# Redesigning a Minibinder Against a Flavodoxin-like Protein, Step by Step

The target is a flavodoxin-like domain-containing protein from a Deltaproteobacteria bacterium.

Target sequence: MALYKKRILILQHSSTGVSAKLGRMARGHLEAAGHKVRVEAIRPRRPLPYLLNLIISFIPGVSLPTLELAAKLEDFDALLLIFPKWTFAHPLINDFIKNQSRRLPPTALIVTCGGWDEDRYLEGYLRKLREARVPLLGGETFRRKSVDRGLATMILRLKLRRWFS

Starting binder, the first parent: MIDILKEVLKVVAKNREYAEYFFYLILFLIYLLKKKKNGSVSDDEIFYNIDGNPVTAKELQEKFKQLFGEDHPENLQKEVEENF

Predicted starting complex, target first:
């Protein structure tokens, strides 16, 4: 009898491909550890110019509508959210959390960044999930250069093993 | 649109750090527009920061990367070149 450890959904949003690359790496690590994994992107209902998204991201708590997921959250034992740091908020992630928090399984976060104040940003999103009563597995930040140069691989593998054991 | 801008202005008015971010975003956009119009901008060209102090185009690019990370300059440059 084949026994999967867990059914894991990876949801990612990526504007430059870094979060998408981490999603692919995380899938590989989790599948090698015996999990069943699905990857899906969070997508805006109405895409906006990049500059407008960046300006809007100055507003804490700002939310912009997202498309419905093809995946059903109830089909999964755990969730990995991967998204880039924008200025002070991520409007699509805020919308997703607002609309789906009651259905979220135990959740881990990865925030990708160019390299400033990422810990405060991550802690803000961990707090947001905690206030929504989502069971938290943990969170981590990865800088773009670390991902591009392959330096993130060991840290990622160790964190995933801990979060999804 | 106007309501969003008012809300952004309220945020930046309350916090010097946020105002600095916003001002450097505006300066970087001005730099990119000038670069598109003229084909290039000298590294030594002078812009003025929120305090009125001079910054060169080279310093502006470096400061923007420090504040927003390396991904946003490339995406903004592409958008300006394609849409403006």
């Amino acid at each position: 009898m084949a026994l999967y450890k867990k059914r894991i959904l990876i949801l990612q949003h990526s504007s430059t491909g870094v979060s998408a690359k981490l999603g692919r790496m995380a899938r590989g690590h989790l599948e090698a550890a015996g999990h069943k994994v699905r990857v899906e992107a969070i997508r805006p209902r109405r895409p906006l110019p990049y500059l407008l998204n960046l300006i809007i991201s100055f507003i804490p708590g700002v939310s912009l509508p997202t498309l419905e997921l093809a995946a059903k959250l109830e089909d999964f034992d755990a969730l990995l959210l991967i998204f880039p740091k924008w200025t002070f908020a991520h409007p699509l992630i805020n919308d997703f959390i607002k609309n789906q928090s009651r259905r979220l399984p135990p959740t881990a976060l990865i925030v990708t960044c160019g390299g400033w104040d990422e810990d405060r940003y991550l802690e803000g999103y961990l707090r947001k999930l905690r206030e929504a009563r989502v069971p938290l597995l943990g969170g981590e930040t990865f800088r773009r250069k670390s991902v591009d140069r392959g330096l993130a691989t060991m840290i990622l593998r160790l964190k995933l093993r801990r979060w999804f054991s | 649109m106007i309501d969003i801008l008012k809300e952004v202005l309220k945020v930046v008015a309350k916090n010097r750090e946020y105002a600095e971010y916003f001002f450097y975003l505006i300066l970087f956009l001005i730099y990119l527009l000038k670069k598109k119009k003229n084909g290039s901008v000298s590294d030594d060209e002078i812009f003025y920061n929120i305090d009125g102090n001079p910054v060169t185009a080279k310093e502006l690019q470096e400061k923007f990367k420090q504040l927003f990370g390396e991904d946003h300059p490339e995406n903004l440059q592409k958008e300006v070149e394609e849409n403006f």

Every structure, ranking and binding effect described here was computed from models; none was measured.

1. The first step joined two swaps on the binder, Val11Tyr + Leu29Ala, and the result ranked lower than the parent. Val11, in helix 1, had packed against the target's Pro60, and Leu29, in helix 2, against the target's Leu51. Neither new side chain was placed reliably by the model, so their contacts cannot be described. Alanine is much smaller than leucine and may have left Leu51 poorly covered, but the pair does not show which swap did the harm. The parent stayed as it was.

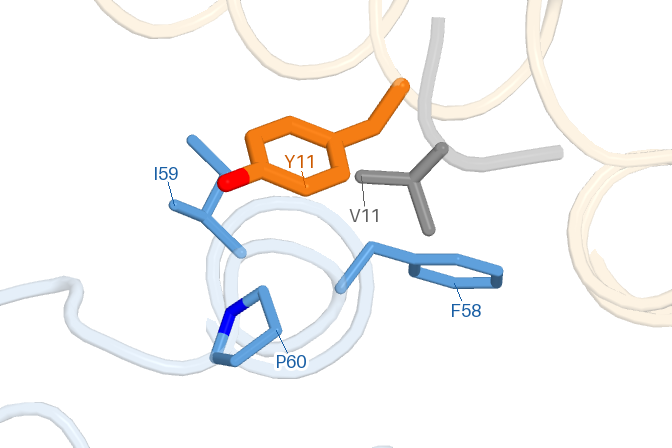
Close-up of Val11Tyr, with the old side chain in gray, the new one in orange and the target's Phe58, Ile59 and Pro60 in blue. The close-ups each come from a single predicted structure, whose polar contacts are dashed; the text follows the consensus of the predictions, so the two can differ.

2. Next came Met1Gln, at the very start of the binder chain, and it scored level with the parent. Met1 had rested on the target's Leu52 from a loop; Gln1 formed no lasting contact with the target. The likely inference is that this contact at the chain end contributed little to the predicted binding. The parent was kept.

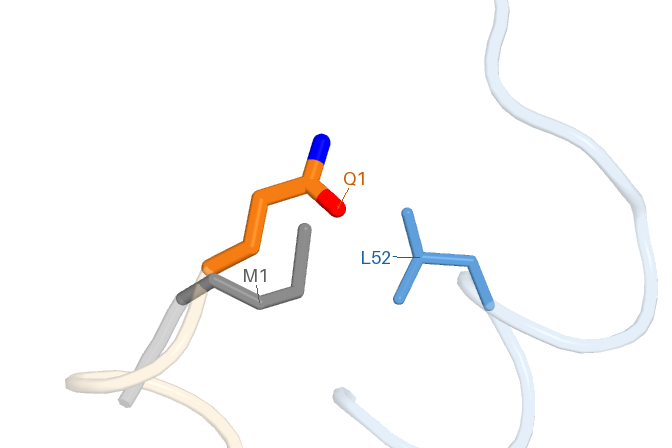
Close-up of Met1Gln beside the target's Leu52.

3. Glu79Leu, in helix 4 of the binder, was predicted to destabilize the complex. The Glu79 side chain had hydrogen-bonded to the backbone of the target's Tyr50 and Leu51 while also lying against Pro49 and Tyr50. The pose of Leu79 was too uncertain to interpret. Still, a leucine side chain cannot form hydrogen bonds, so losing those two is a plausible reason for the drop. The parent did not change.

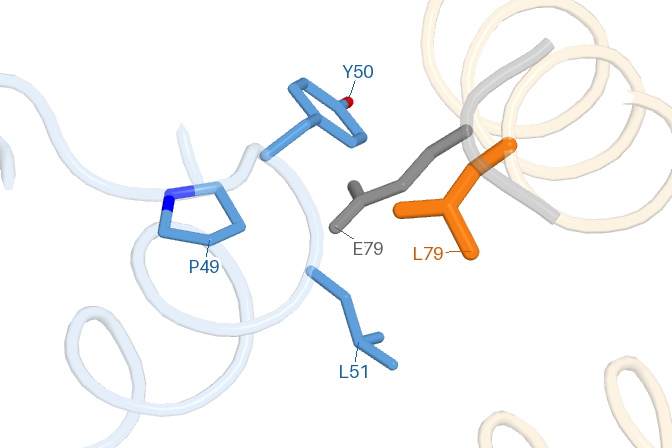
Close-up of Glu79Leu with the target's Pro49, Tyr50 and Leu51.

4. Two swaps were then made together, Glu7Phe in helix 1 + Tyr18Glu in helix 2, and the design scored below the parent. Glu7 had packed on the target's Ile59, and Tyr18 on the target's Phe88. The model settled on no dependable position for either replacement. Putting a negative charge where an aromatic ring had met Phe88 may have been part of the problem, though the two swaps were not separated. The parent carried on unchanged.

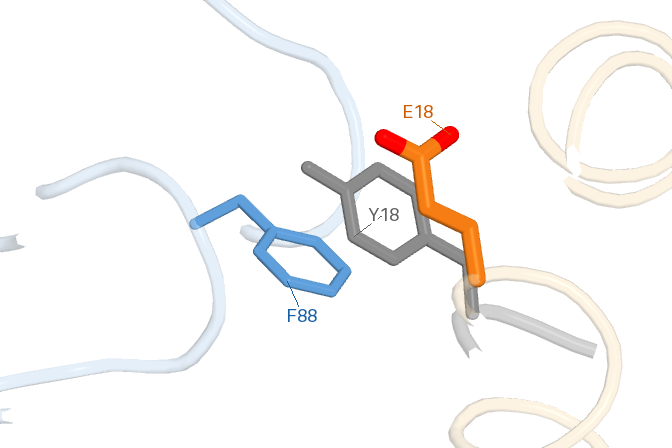
Close-up of Tyr18Glu near the target's Phe88.

5. For Asp71Leu, near the start of helix 4, the predicted effect was close to neutral. Asp71 had formed a salt bridge with the target's Arg144 and packed on Thr16. Leu71 gave up both and lay instead against the target's Tyr50, Leu54 and Trp86. Nearby, the binder's His72 lost its hydrogen bond to Tyr50, while Phe64 gained a contact with Leu54, Leu67 one with Trp116, and Glu70 a hydrogen bond to Thr16. New nonpolar contacts may have offset the lost charge pairing. The parent was retained.

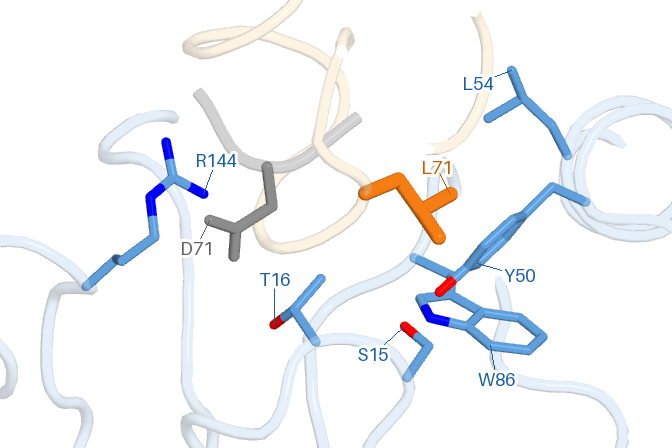
Close-up of Asp71Leu with the target's Ser15, Thr16, Tyr50, Leu54, Trp86 and Arg144.

6. Leu29Gln, in helix 2, ranked far lower than the parent. Here position 29 was altered by itself. Leu29 had packed on the target's Leu51, a contact between two nonpolar side chains, and Gln29 had no pose that could be trusted. Glutamine is about as long as leucine but polar, so polarity is the likelier fault. The parent remained in place.

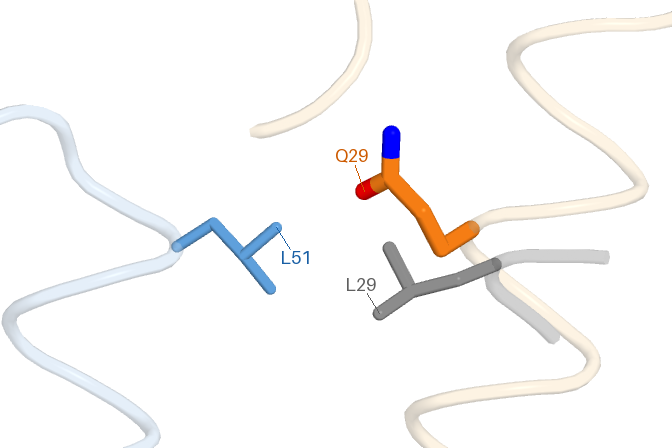
Close-up of Leu29Gln beside the target's Leu51.

7. The same helix was changed at two places with Leu25Met + Leu29Lys, and this too was predicted to destabilize the complex by a large margin. Leu25 had made only marginal contact with the target's Leu51, Leu54, Ile55 and Phe58, whereas Leu29 had packed on Leu51. The model was unsure of both new side chains. A charged lysine facing Leu51 is a reasonable suspect, in line with the glutamine result, but the share owed to Met25 is unknown. The parent was not replaced.

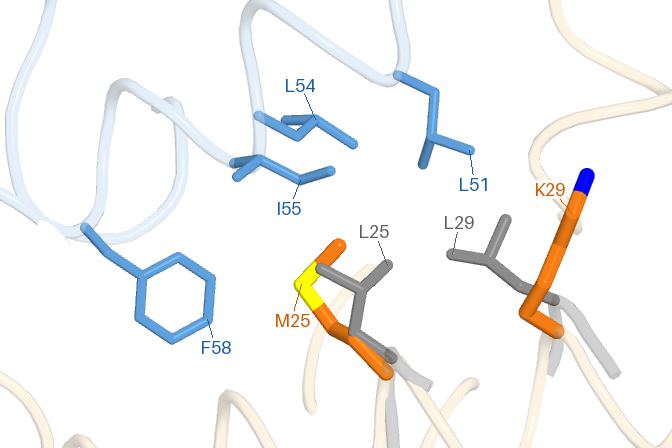
Close-up of Leu25Met + Leu29Lys with the target's Leu51, Leu54, Ile55 and Phe58.

8. Glu7Leu, in helix 1, ranked about even with the parent. Both the old glutamate and the new leucine packed on the target's Ile59, and elsewhere the binder's Leu67 picked up a contact with Trp116. The charge on Glu7 apparently did little, since a nonpolar side chain held the same contact without a change in rank. The parent stood.

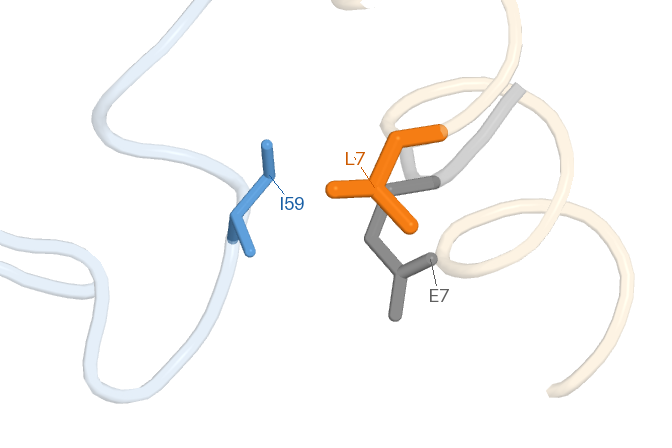
Close-up of Glu7Leu beside the target's Ile59.

9. Leu67Ala, in helix 3, made no clear difference to the ranking. Leu67 had only grazed the target's Trp116. In the variant, the backbone of Ala67 formed a hydrogen bond to the target's Lys85, while the salt bridge between the binder's Asp71 and Arg144 disappeared. With so slight a contact to begin with, trimming the side chain probably cost little. The parent was kept once more.

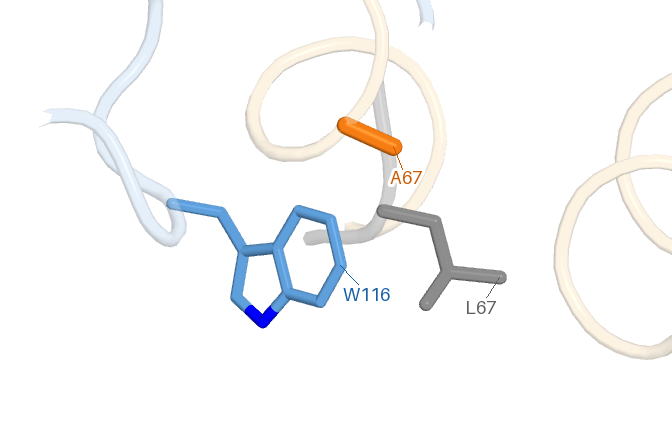
Close-up of Leu67Ala near the target's Trp116.

10. Asn75Phe + Glu79Tyr placed two aromatic residues in helix 4, and the pair scored below the parent. Asn75 had packed on the target's Tyr50 and hydrogen-bonded to it; Glu79 had packed on Pro49 and Tyr50 and bonded to the backbone of Tyr50 and Leu51. No reliable placement emerged for either ring. Phenylalanine cannot replace the hydrogen bond of Asn75, which may have mattered, but the effects of the two swaps cannot be told apart. The parent held.

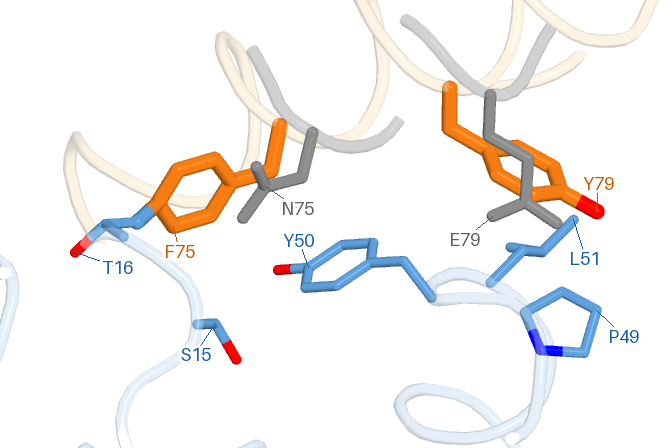
Close-up of Asn75Phe + Glu79Tyr with the target's Ser15, Thr16, Pro49, Tyr50 and Leu51.

11. Val8Trp, in helix 1, had a strongly negative predicted effect. Val8 had sat against three nonpolar target residues, Ile55, Phe58 and Ile59. The model could not place Trp8 with any assurance. Tryptophan is nonpolar enough for such neighbors but far larger than valine, so crowding is the probable cause. The parent was unchanged.

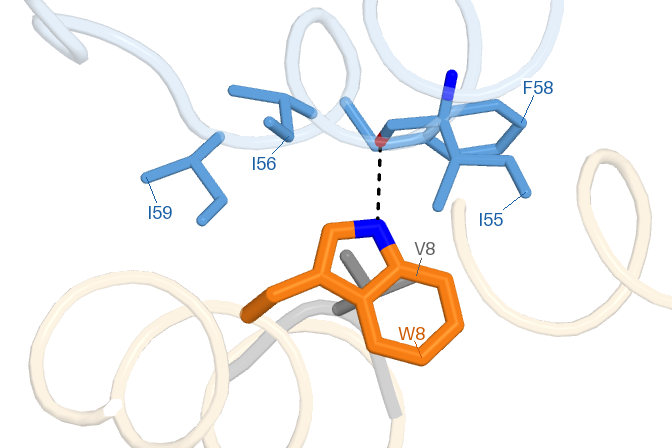
Close-up of Val8Trp with the target's Ile55, Ile56, Phe58 and Ile59.

12. Ile4Val in helix 1 + Tyr18Lys in helix 2 ranked higher than the parent. Val4 still packed on the target's Ile56, and Lys18 still packed on Phe88. The binder's Val12 gained a contact with Phe58, while Asp71 lost its salt bridge with Arg144. Lysine's long carbon chain can lie against an aromatic ring, which may be why the contact with Phe88 survived. The contacts do not explain the gain itself, nor which swap brought it. Both swaps were carried forward in a new parent.

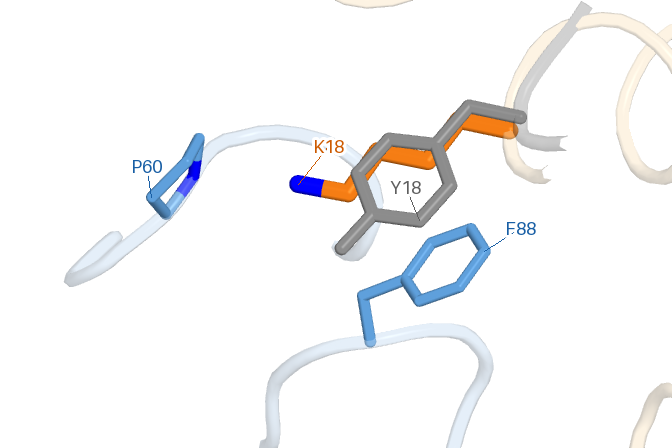
Close-up of Tyr18Lys with the target's Pro60 and Phe88.

13. Pro73Ala, in helix 4, was predicted to stabilize the complex by a large margin over that new parent. Neither residue made a steady contact with the target, so any benefit must be indirect. Elsewhere, Val11 regained its contact with the target's Pro60, Leu25 packed on Phe58, and Asp71 recovered its salt bridge with Arg144; the hydrogen bond from the backbone of Glu70 to Arg144 was lost. Alanine suits a helix better than proline generally does, so a steadier helix 4 is one possible reason. Pro73Ala joined Ile4Val + Tyr18Lys in the parent.

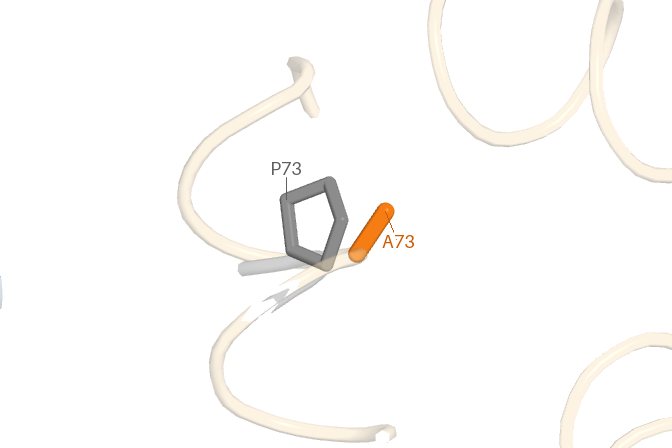
Close-up of Pro73Ala, where no target residue is close enough to be drawn.

14. Phe22Asp, in helix 2, fell far below the parent. Phe22 had packed on the target's Phe58, one aromatic ring against another. No firm pose was found for Asp22. Aspartate is smaller and carries a negative charge, a poor substitute beside a nonpolar ring, and that probably explains the loss. The parent was left alone.

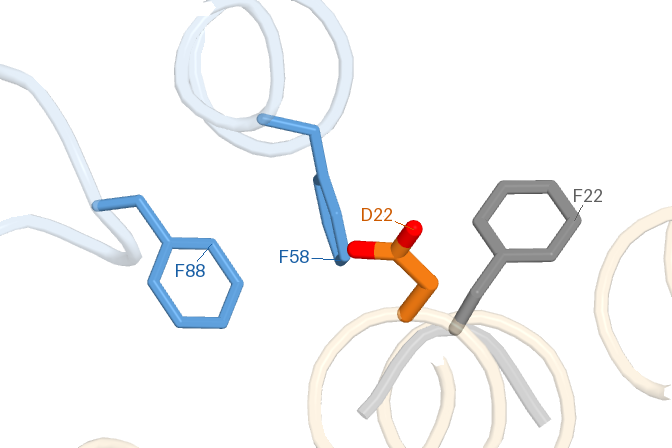
Close-up of Phe22Asp, the variant laid onto the earlier design's pose, with the target's Phe58 and Phe88.

15. Asp71Arg returned to the start of helix 4 and ranked lower than the parent. Asp71 had formed a salt bridge with the target's Arg144, packed on it, and both packed on and hydrogen-bonded to Thr16. Arg71 kept only the packing on Thr16. Since the neutral Leu71 had held level with an earlier parent, the drop may reflect a positive charge placed near Arg144 more than the missing salt bridge. The parent went forward unaltered.

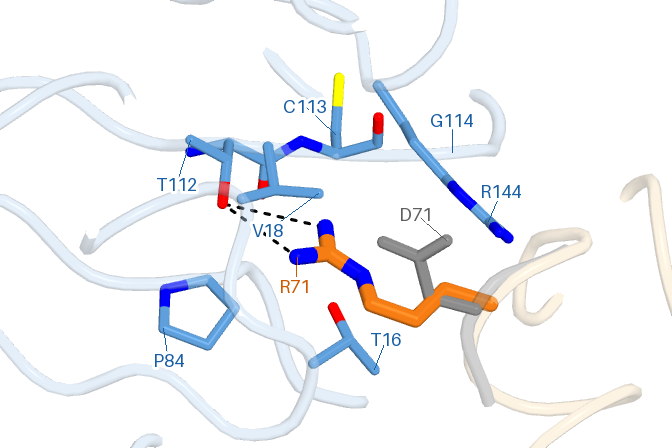
Close-up of Asp71Arg with the target residues around it, chiefly Thr16 and Arg144.

16. Gln66Glu, in helix 3, left the predicted ranking about where it was. Gln66 had only brushed the target's Trp116, while Glu66 packed on it. The closer contact brought no visible benefit, and the contacts do not show why. The parent kept its place.

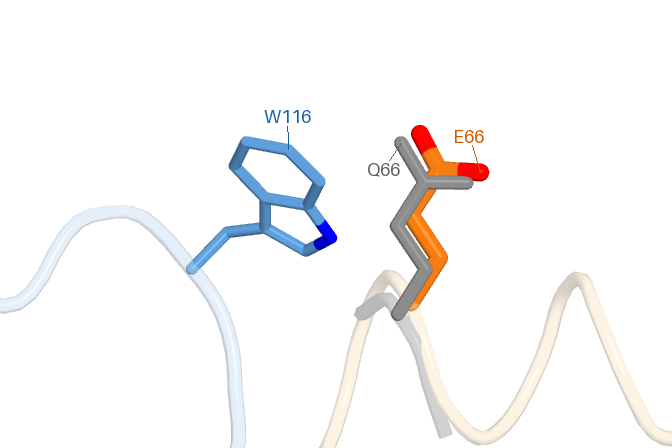
Close-up of Gln66Glu beside the target's Trp116.

The best design overall was therefore the parent carrying Ile4Val + Tyr18Lys + Pro73Ala, which ranked far above the starting binder.

Final binder: MIDVLKEVLKVVAKNREKAEYFFYLILFLIYLLKKKKNGSVSDDEIFYNIDGNPVTAKELQEKFKQLFGEDHAENLQKEVEENF

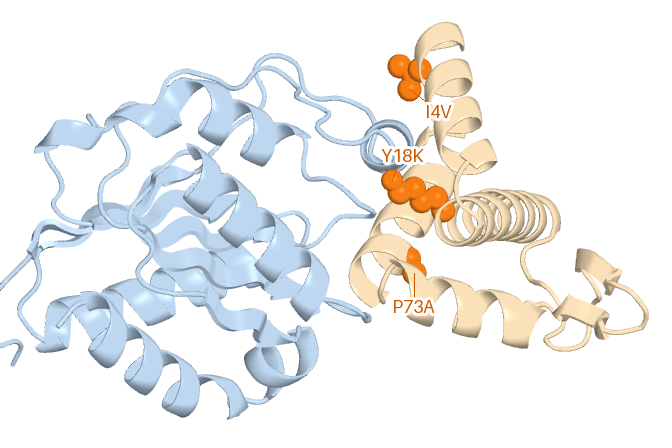
The whole final complex, with the target in pale blue, the binder in pale orange and the side chains that differ from the start as orange spheres.

What the predictions favor against this target is a nonpolar core with polar contacts at its edge. In helix 2, position 29 calls for leucine against Leu51: glutamine alone was heavily penalized, and alanine and lysine fared badly in pairs. Position 22 favors an aromatic residue against Phe58, and aspartate should be avoided there. In helix 1, position 8 wants a compact nonpolar side chain such as valine, not tryptophan.

In helix 4, Glu79 appears valuable for its hydrogen bonds to the target's backbone; leucine ranked lower alone, and tyrosine did so alongside Asn75Phe. Asn75 is worth keeping, though it was never tested by itself. Position 71 accepts aspartate or leucine, but arginine near Arg144 is best avoided. Alanine is strongly favored over proline at position 73, despite touching nothing on the target.

Lysine at position 18 looks suitable against Phe88, while glutamate is doubtful; both were tried only in pairs. Positions 1, 7, 66 and 67 tolerated the single swaps tried there, so they seem to offer freedom more than gain. Tyr21, Phe68, His72 and Leu76 also touch the target in the final model, but none was varied, so their importance remains open.